# Side-chain substitutions in a minibinder against an Undibacterium substrate-binding protein

The target is a transporter substrate-binding domain-containing protein from Undibacterium.

Target sequence: MQTSTKLLAALAFSLLGGVVHAQELSLYCEEDKPLQFYNAQGKLTGFTVEIVEEIQKRVGSNASIQVVPWSRGIEMLSRNPNTMLFTMARTPERESQYQWIGPISSISYGLYAKANSDIKIDSLDDARSIGLIGVYRNDIRDQTLTRLGFNNLDRANSNISSFKKLMIGRISAYADSKMGVASLAKSAGYQLSDVKMVYHLFDSQLYIAVSKDTNKSVVSRWNDALEEMKKDKSFLRLQKKYAIE

Starting minibinder: MSELDKEITRLASEILDALKETNLSKEQIREVDKQLQELLVYDIKDPPSDEEKKQIIETLKKMKEKVEKNKKN

A model of the two together, with the target as the first chain:
Amino acid sequence: MQTSTKLLAALAFSLLGGVVHAQELSLYCEEDKPLQFYNAQGKLTGFTVEIVEEIQKRVGSNASIQVVPWSRGIEMLSRNPNTMLFTMARTPERESQYQWIGPISSISYGLYAKANSDIKIDSLDDARSIGLIGVYRNDIRDQTLTRLGFNNLDRANSNISSFKKLMIGRISAYADSKMGVASLAKSAGYQLSDVKMVYHLFDSQLYIAVSKDTNKSVVSRWNDALEEMKKDKSFLRLQKKYAIE
Amino acid sequence: MSELDKEITRLASEILDALKETNLSKEQIREVDKQLQELLVYDIKDPPSDEEKKQIIETLKKMKEKVEKNKKN
């Protein structure tokens, strides 16, 4: 009976350790295709999801990813230790508020025109006069160009609507990332080569944000796992899978 | 749009308008455009505070002053 008692205690200790580790990590994201989305089978997937799942395999984590509204994710991140939120832009204003795992992606936002367009843009002022620029309503693209004084925005309630307008010539350019345009082109029966970037707007480097109070060794292990993925080409394979530059 | 947001937008437009009449090189204009783009990109879900927006406004005023010093000479 002592051997059975010691085995049960060891097993229970291992289970408690595993359960405590899994319960201590809280992983949040918002839905943002193709980074985080539900596939046709209802399974959460996407570029960032697959990176996080692979990191979890390498570090021995087994936490579930919860899809929440962004504001709730921010609230959880700000109030609780052992909490991660992806995918967040790392800005000077946020630098000291969180710890950071990444970069996971470098998203290059630009103005895209039809491949046969004659549009030439050498400055922000040129871009303000090329005709209508499609943007997703109230998104970072809309807000940034509005702050830059653009008065030529066609604000749409979906990205696919703006993309389709571009392809039939109703707007002159569409603001998105290469990844976003590639996904929309495929969905609409086009290819990425049917459009071209005519002006670079800004880069965004995206990270997993980690609550300030999370143990630095957790963050270090996650960053090491991500670096291993970059060295062994698994990161590159995921970039290619999702058409991320 | 808040009063600080209106001021930011106004200053950005004024800088771009001033660049039309500048002696700055194409490379220098591209650098000013890049600085505006980087300064005015922020997450709409976690935007700058009013104090941070006031700092952005001061930076824009300095940029405008520099661009205006290079007008037509």

Every structure and outcome here is computed, and none has been checked by experiment.

## L16→K

The first candidate, L16→K, is predicted to bind far worse than the starting design. In the binder's first helix, L16 rests against target L124 and R128, and with lysine the complex cannot be modelled reliably. A positive charge probably fits poorly between a leucine and an arginine. The starting design remains the running best.

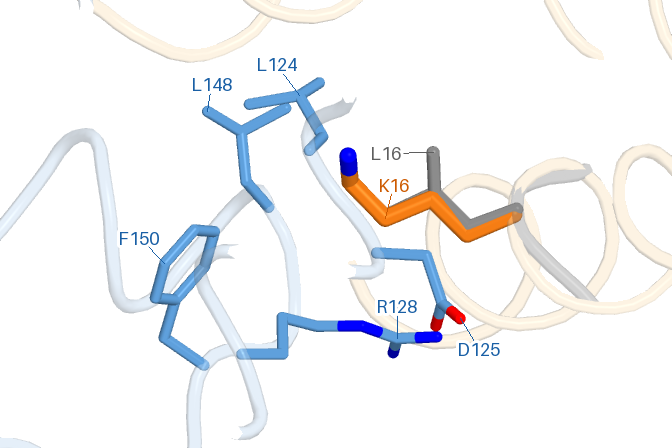
L16→K laid onto the earlier pose near target L124, D125 and R128, with the old side chain gray, the new one orange and target residues blue. Only one of the repeated predictions is pictured each time, with dashes for its possible hydrogen bonds; the discussion ignores those that don't recur across predictions.

## M1→F/D33→N

M1→F/D33→N gives a large predicted loss and is set aside. Binder M1 has no consistent target contact, while D33, in the second helix, touches target L124 and hydrogen-bonds to its backbone. The candidate's placement is uncertain. Asparagine may be a weaker acceptor for that bond, though the two substitutions cannot be separated.

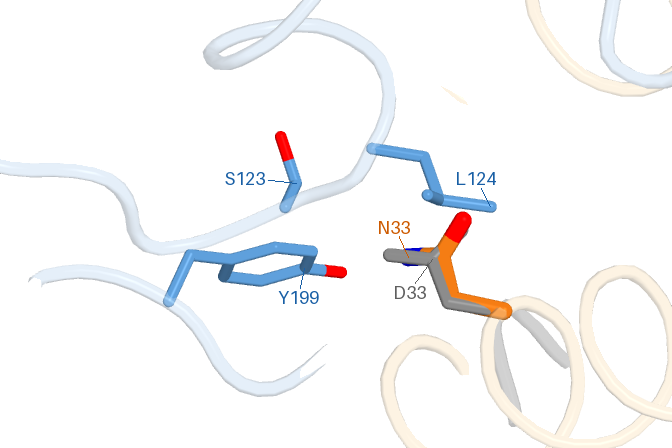
D33→N overlaid on the earlier pose beside target S123, L124 and Y199.

## L16→F

With L16→F, the design underperforms badly in silico. Phenylalanine keeps the position nonpolar, yet no dependable binding arrangement emerges. The space that leucine fills against target L124 and R128 may not suit a broad, rigid ring, so the running best keeps its leucine.

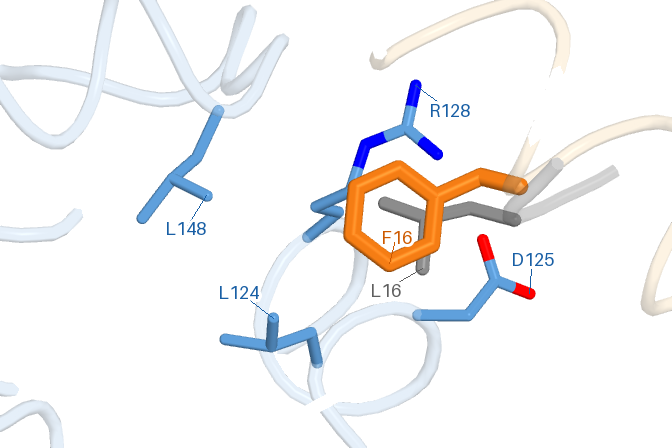
L16→F with target L124, D125, R128 and L148.

## L36→N/Q37→L

L36→N/Q37→L is inferior by the score and is dropped. In the second helix, binder L36 lies against target L124, whereas N36 only grazes L148. Q37 touches target L124 and L201 and hydrogen-bonds to the L201 backbone. L37 cannot make that bond, but adds nonpolar contact with L148 and F202.

The binder also shifts, gaining a salt bridge from K26 to target D122 while losing the one from D17 to target R128. Either substitution could be responsible.

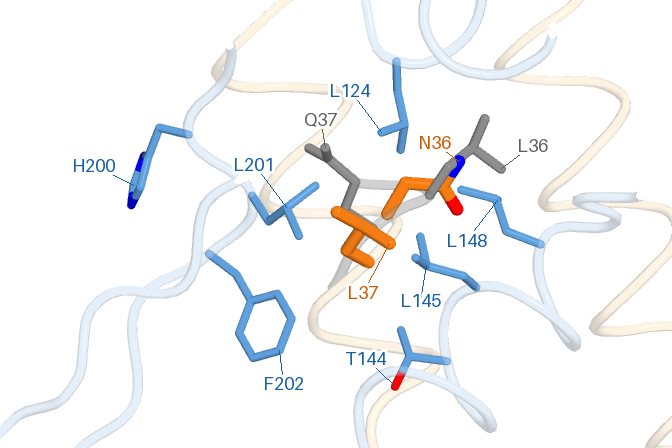
L36→N/Q37→L among target L124, L148, L201 and F202.

## T9→I/S13→N

T9→I/S13→N is predicted to destabilize the complex. Both first-helix residues originally just brush the target. Now I9 sits against target R147, N13 hydrogen-bonds to R128, and binder K26 pairs with target D122. However, binder L36 loses touch with L124, and D43 fits less closely against R94. Those losses may outweigh the additions, and neither substitution is kept.

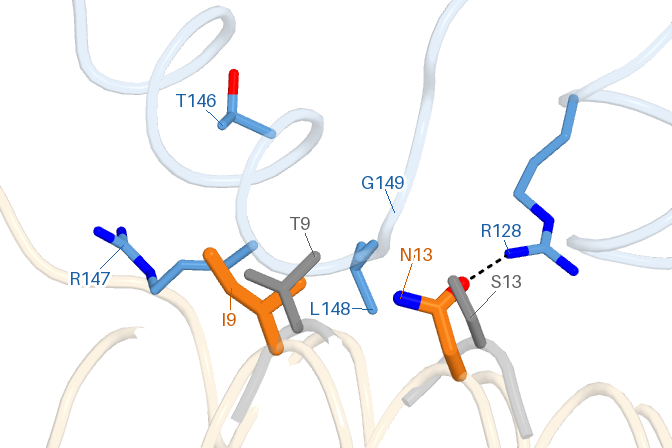
T9→I/S13→N near target R128, R147 and L148.

## K45→I

A large predicted loss follows K45→I. Binder K45, in the loop after the second helix, forms a salt bridge with target E30 and lies against W70. With isoleucine, the binder finds no convincing position. Lysine offers both a hydrocarbon stretch for the ring and a charged tip for the acid, and a purely nonpolar replacement probably cannot do both jobs.

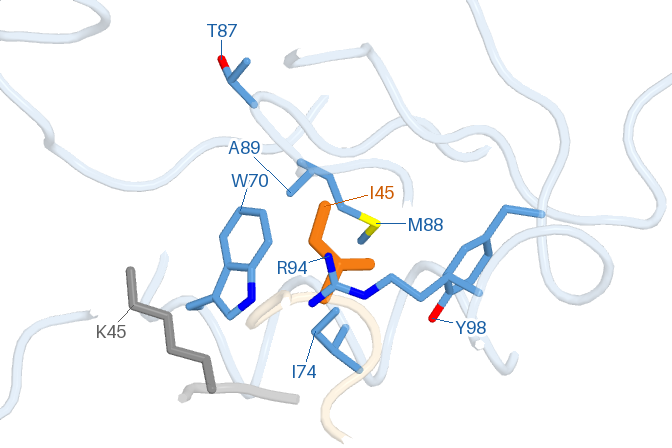
K45→I overlaid on the earlier pose near target W70, A89 and R94.

## A12→I

The A12→I candidate is far inferior by the score. Binder A12 presents only a methyl group from the first helix to target L148, and enlarging it leaves the docking unresolved. The helix likely approaches too closely here for a bulky, branched side chain. Alanine stays.

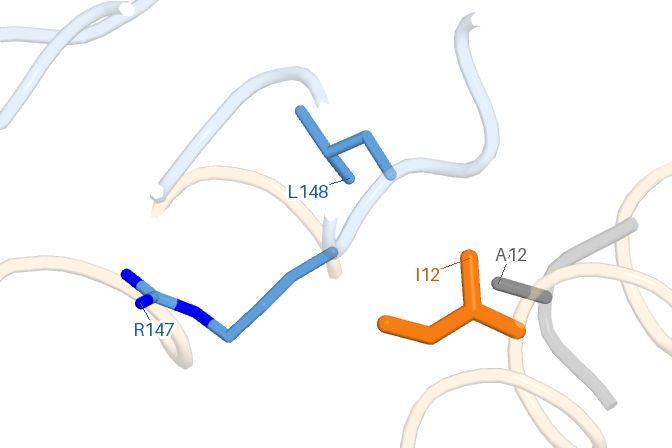
A12→I next to target R147 and L148.

## L16→Y/D33→A

L16→Y/D33→A is predicted to bind much worse, and the running best is unchanged. Both binder positions normally touch target L124, but this candidate yields no trustworthy complex. Tyrosine brings a ring like the earlier phenylalanine, while alanine removes the group that bonds to the L124 backbone. Either change could be enough.

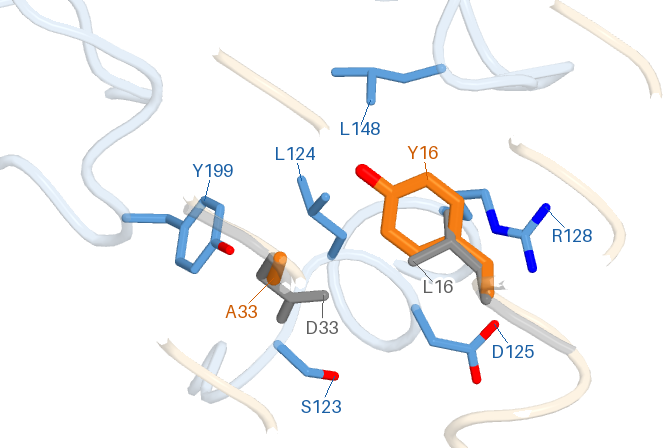
L16→Y/D33→A overlaid on the earlier pose around target L124, R128 and Y199.

## D17→A/Y42→D

In silico, D17→A/Y42→D underperforms by a wide margin. Binder D17, in the first helix, forms a salt bridge with target R128, and loop residue Y42 leans on R147. An aspartate might in principle pair with R147, but no reliable arrangement is found. Giving up both a salt bridge and an aromatic surface plausibly costs too much.

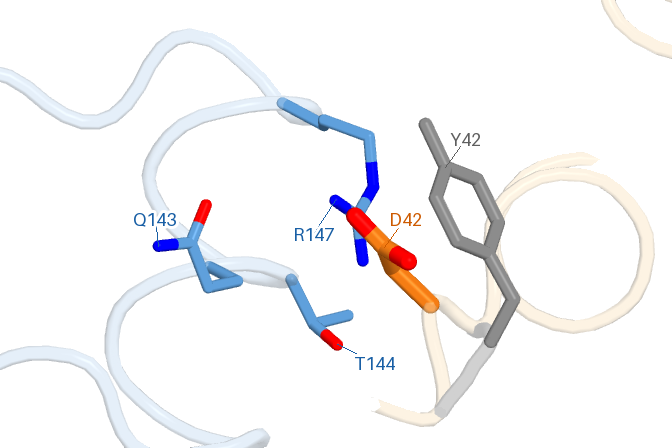
Y42→D overlaid on the earlier pose beside target Q143, T144 and R147.

## D33→R

On its own, D33→R is predicted to destabilize the complex severely. The binder's location on the target becomes uncertain. Aspartate is short and can accept a hydrogen bond from the backbone of target L124, while arginine is long and donates such bonds. This strengthens the inference that D33 itself matters.

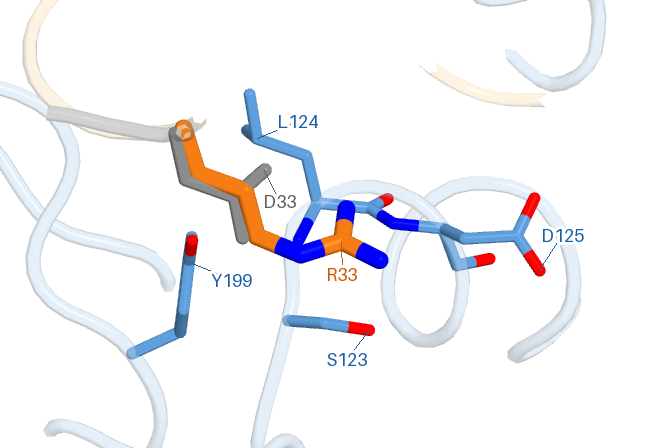
D33→R overlaid on the earlier pose near target S123, L124 and D125.

## S13→L/K20→R

S13→L/K20→R produces a large predicted loss. Binder L13, like the serine, only skims target R128, L148 and G149. Further along the first helix, R20 keeps the lysine's salt bridge to target D125 and its like-charge proximity to R128, but loses the snug fit against D125.

Binder L16 and D17 also lose their interactions with R128, and D43 loosens against R94. Preserving a charge evidently does not guarantee preserving its surroundings, although either substitution may cause the disturbance. The starting design still leads.

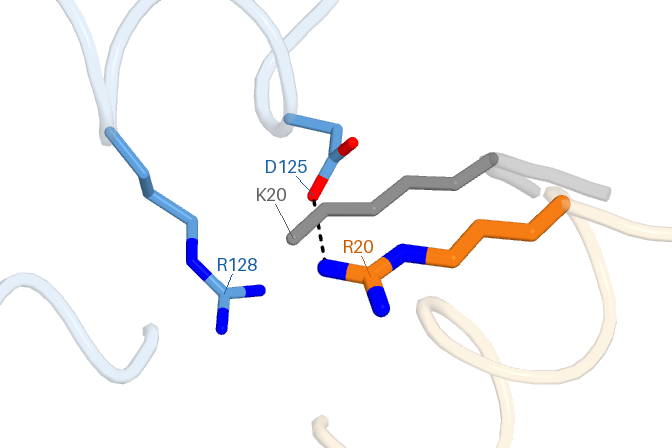
K20→R with target D125 and R128.

## D17→N/L36→F

D17→N/L36→F is predicted to bind far worse and is discarded. Asparagine removes the binder charge that pairs with target R128, and phenylalanine puts a ring where leucine meets target L124. The resulting model is too uncertain to show whether lost attraction or crowding matters more.

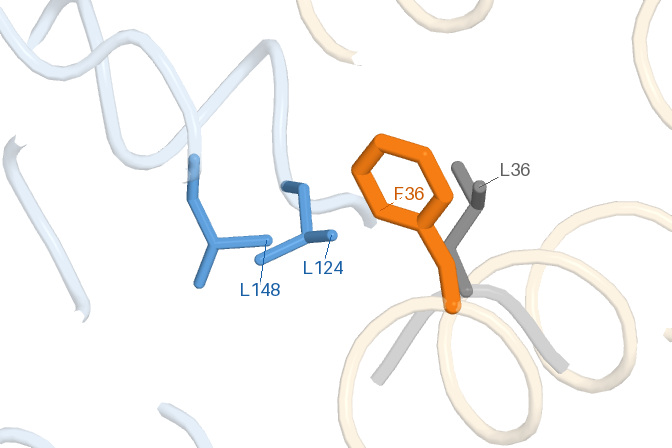
L36→F beside target L124 and L148.

## L16→I

L16→I brings a predicted gain and becomes the running best. Isoleucine keeps the leucine's contacts with target L124 and R128 and also reaches D125. Elsewhere, binder T9 gains a hydrogen bond to the backbone of target R147, and K26 settles against D122 with a salt bridge.

Isoleucine matches leucine in size but branches nearer the backbone. Given the results with lysine and phenylalanine, this site appears to favor a compact aliphatic side chain, whose exact shape may influence how the whole helix sits.

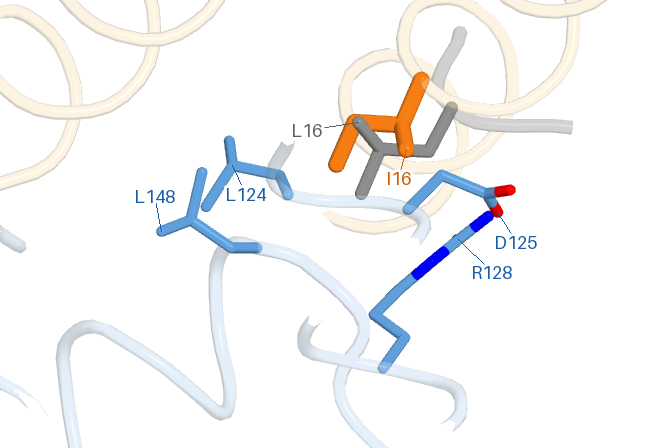
L16→I amid target L124, D125, R128 and L148.

## D33→Y

Added to the I16 design, D33→Y is far inferior by the score. The aspartate's contact and backbone bond with target L124 give way to an unresolved complex. Tyrosine can form hydrogen bonds, but its hydroxyl is probably held too far out to replace a short carboxylate. D33 is retained.

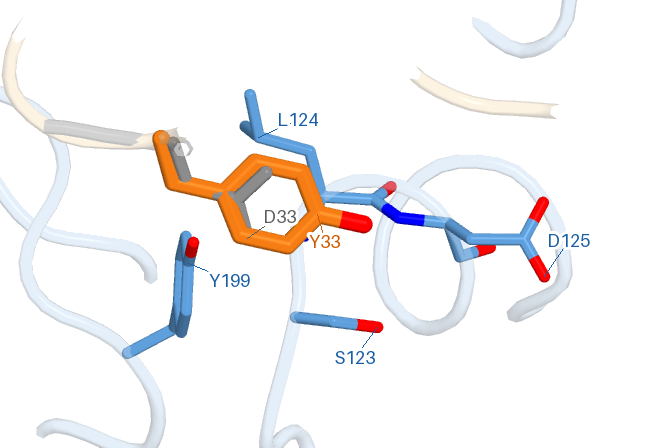
D33→Y overlaid on the earlier pose near target L124, D125 and Y199.

## T9→I/L36→Q

T9→I/L36→Q falls well short of the running best in silico, with no credible docking. Binder T9 now touches target R147 and hydrogen-bonds to its backbone, and isoleucine lacks the hydroxyl for such a bond. Glutamine meanwhile makes position 36 polar where it faces target L124. Both changes are plausible liabilities, and neither is isolated.

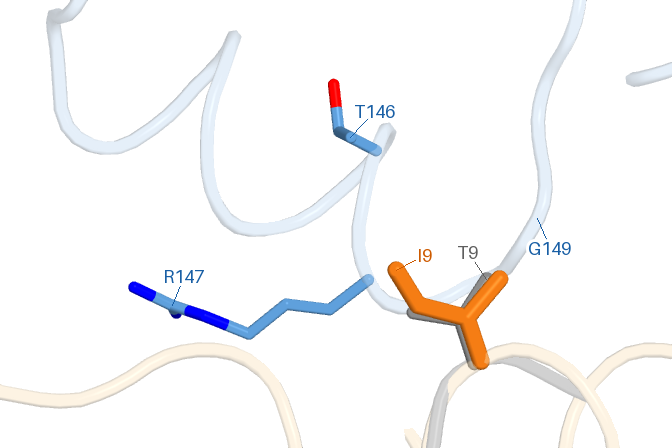
T9→I overlaid on the earlier pose beside target T146, R147 and G149.

## K45→E

K45→E is predicted to destabilize the complex greatly. The lysine's salt bridge to target E30 and contact with W70 are replaced by no dependable arrangement. Glutamate would bring one acid close to another. Together with the isoleucine result, this suggests that the binder needs a positive charge here, so K45 stays.

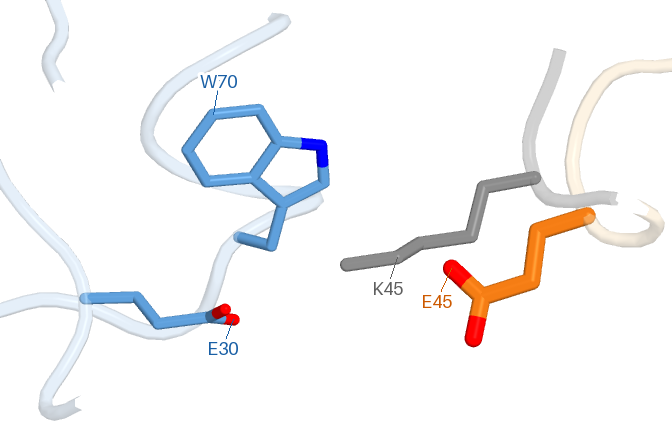
K45→E overlaid on the earlier pose with target E30 and W70.

## A12→R/D46→V

The predicted loss from A12→R/D46→V is large. Binder A12 only lightly meets target R147 and L148 in the running best, whereas R12 hydrogen-bonds to the backbones of T146 and R147 and touches G149. In the loop, valine gives up the salt bridge from D46 to target R94 and finds no lasting partner.

The binder moves: R30 meets target D122, but T9 loses its hold on R147 and S13 its hydrogen bond to R128. The arginine's new bonds seem to displace existing ones, though the missing salt bridge could also explain the result. Neither substitution is carried forward.

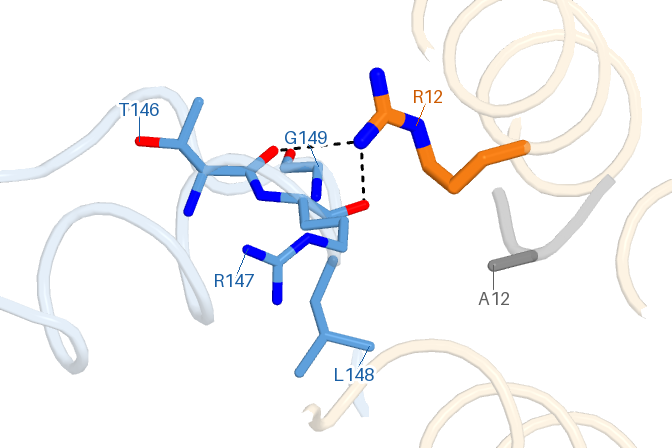
A12→R near target T146, R147, L148 and G149.

## Q37→M/I44→V

Q37→M/I44→V outperforms the running best in silico and replaces it. Binder M37 gives up the glutamine's contact with target L124 and its bond to the L201 backbone, and lies against L148, L201 and F202. In the loop, V44 keeps the isoleucine's contact with target Q143 and adds I140, while binder K26 loosens against D122.

Flexible, nonpolar methionine plausibly suits this hydrophobic patch. L37 reached the same patch in an inferior candidate, but was paired with L36→N, whereas L36 is intact here. The credit cannot be divided between M37 and V44.

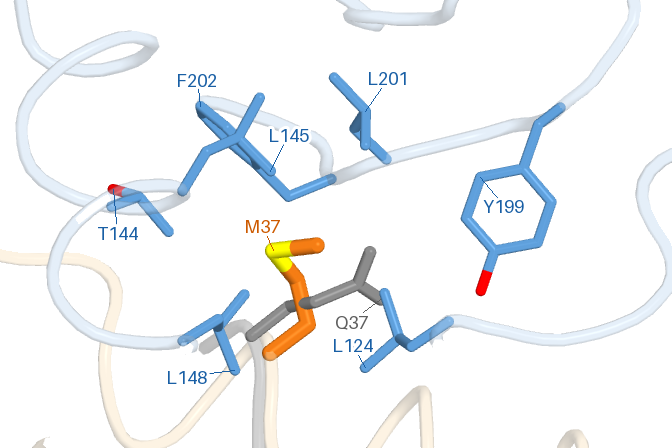
Q37→M among target L124, L148, L201 and F202.

## The resulting design

The best design overall carries L16→I/Q37→M/I44→V. It is predicted to bind better than the starting design, and its interface is modelled with confidence.

Final sequence: MSELDKEITRLASEIIDALKETNLSKEQIREVDKQLMELLVYDVKDPPSDEEKKQIIETLKKMKEKVEKNKKN

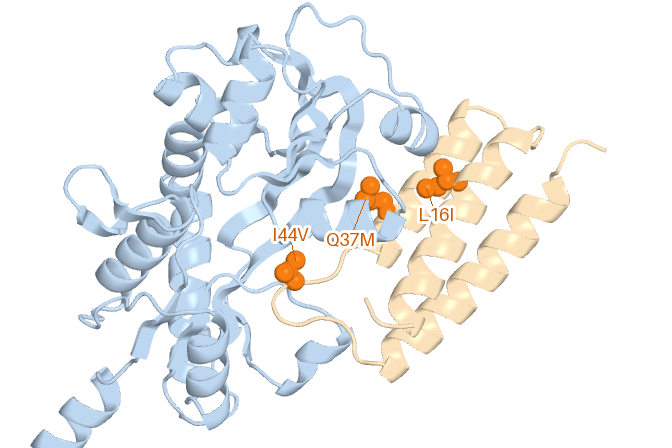
The whole final complex, with the target pale blue, the binder pale orange and side chains that differ from the start as orange spheres.

## What this target wants from a binder

The predictions favor closely fitted nonpolar side chains against target L124, L148, L201 and F202. On the binder, these are a small A12, a compact I16, and L36, M37 and L40 in the second helix. In the loop, V41 and V44 cover target I140, and Y42 rests against R147. M37 and V44 are supported only as a pair.

Around this core, the models favor specific polar partners. Binder D33 bonds to the backbone of target L124, T9 to that of R147, and S13 to R128. K45 supplies a long, positive side chain for target E30 and W70. Binder acids meet target arginines (D17 with R128, D43 and D46 with R94), and binder bases meet target acids (K20 with D125, K26 and R30 with D122). Single substitutions support D33 and K45 most directly.

The predictions argue against a lysine or ring at binder position 16, bulk at 12, and replacing D33 or K45. More tentatively, they disfavor polar or aromatic residues at 36 and removing the acids at 17 and 46. A new contact is best judged by what happens across the whole interface, since several candidates gain one and still bind worse in the models.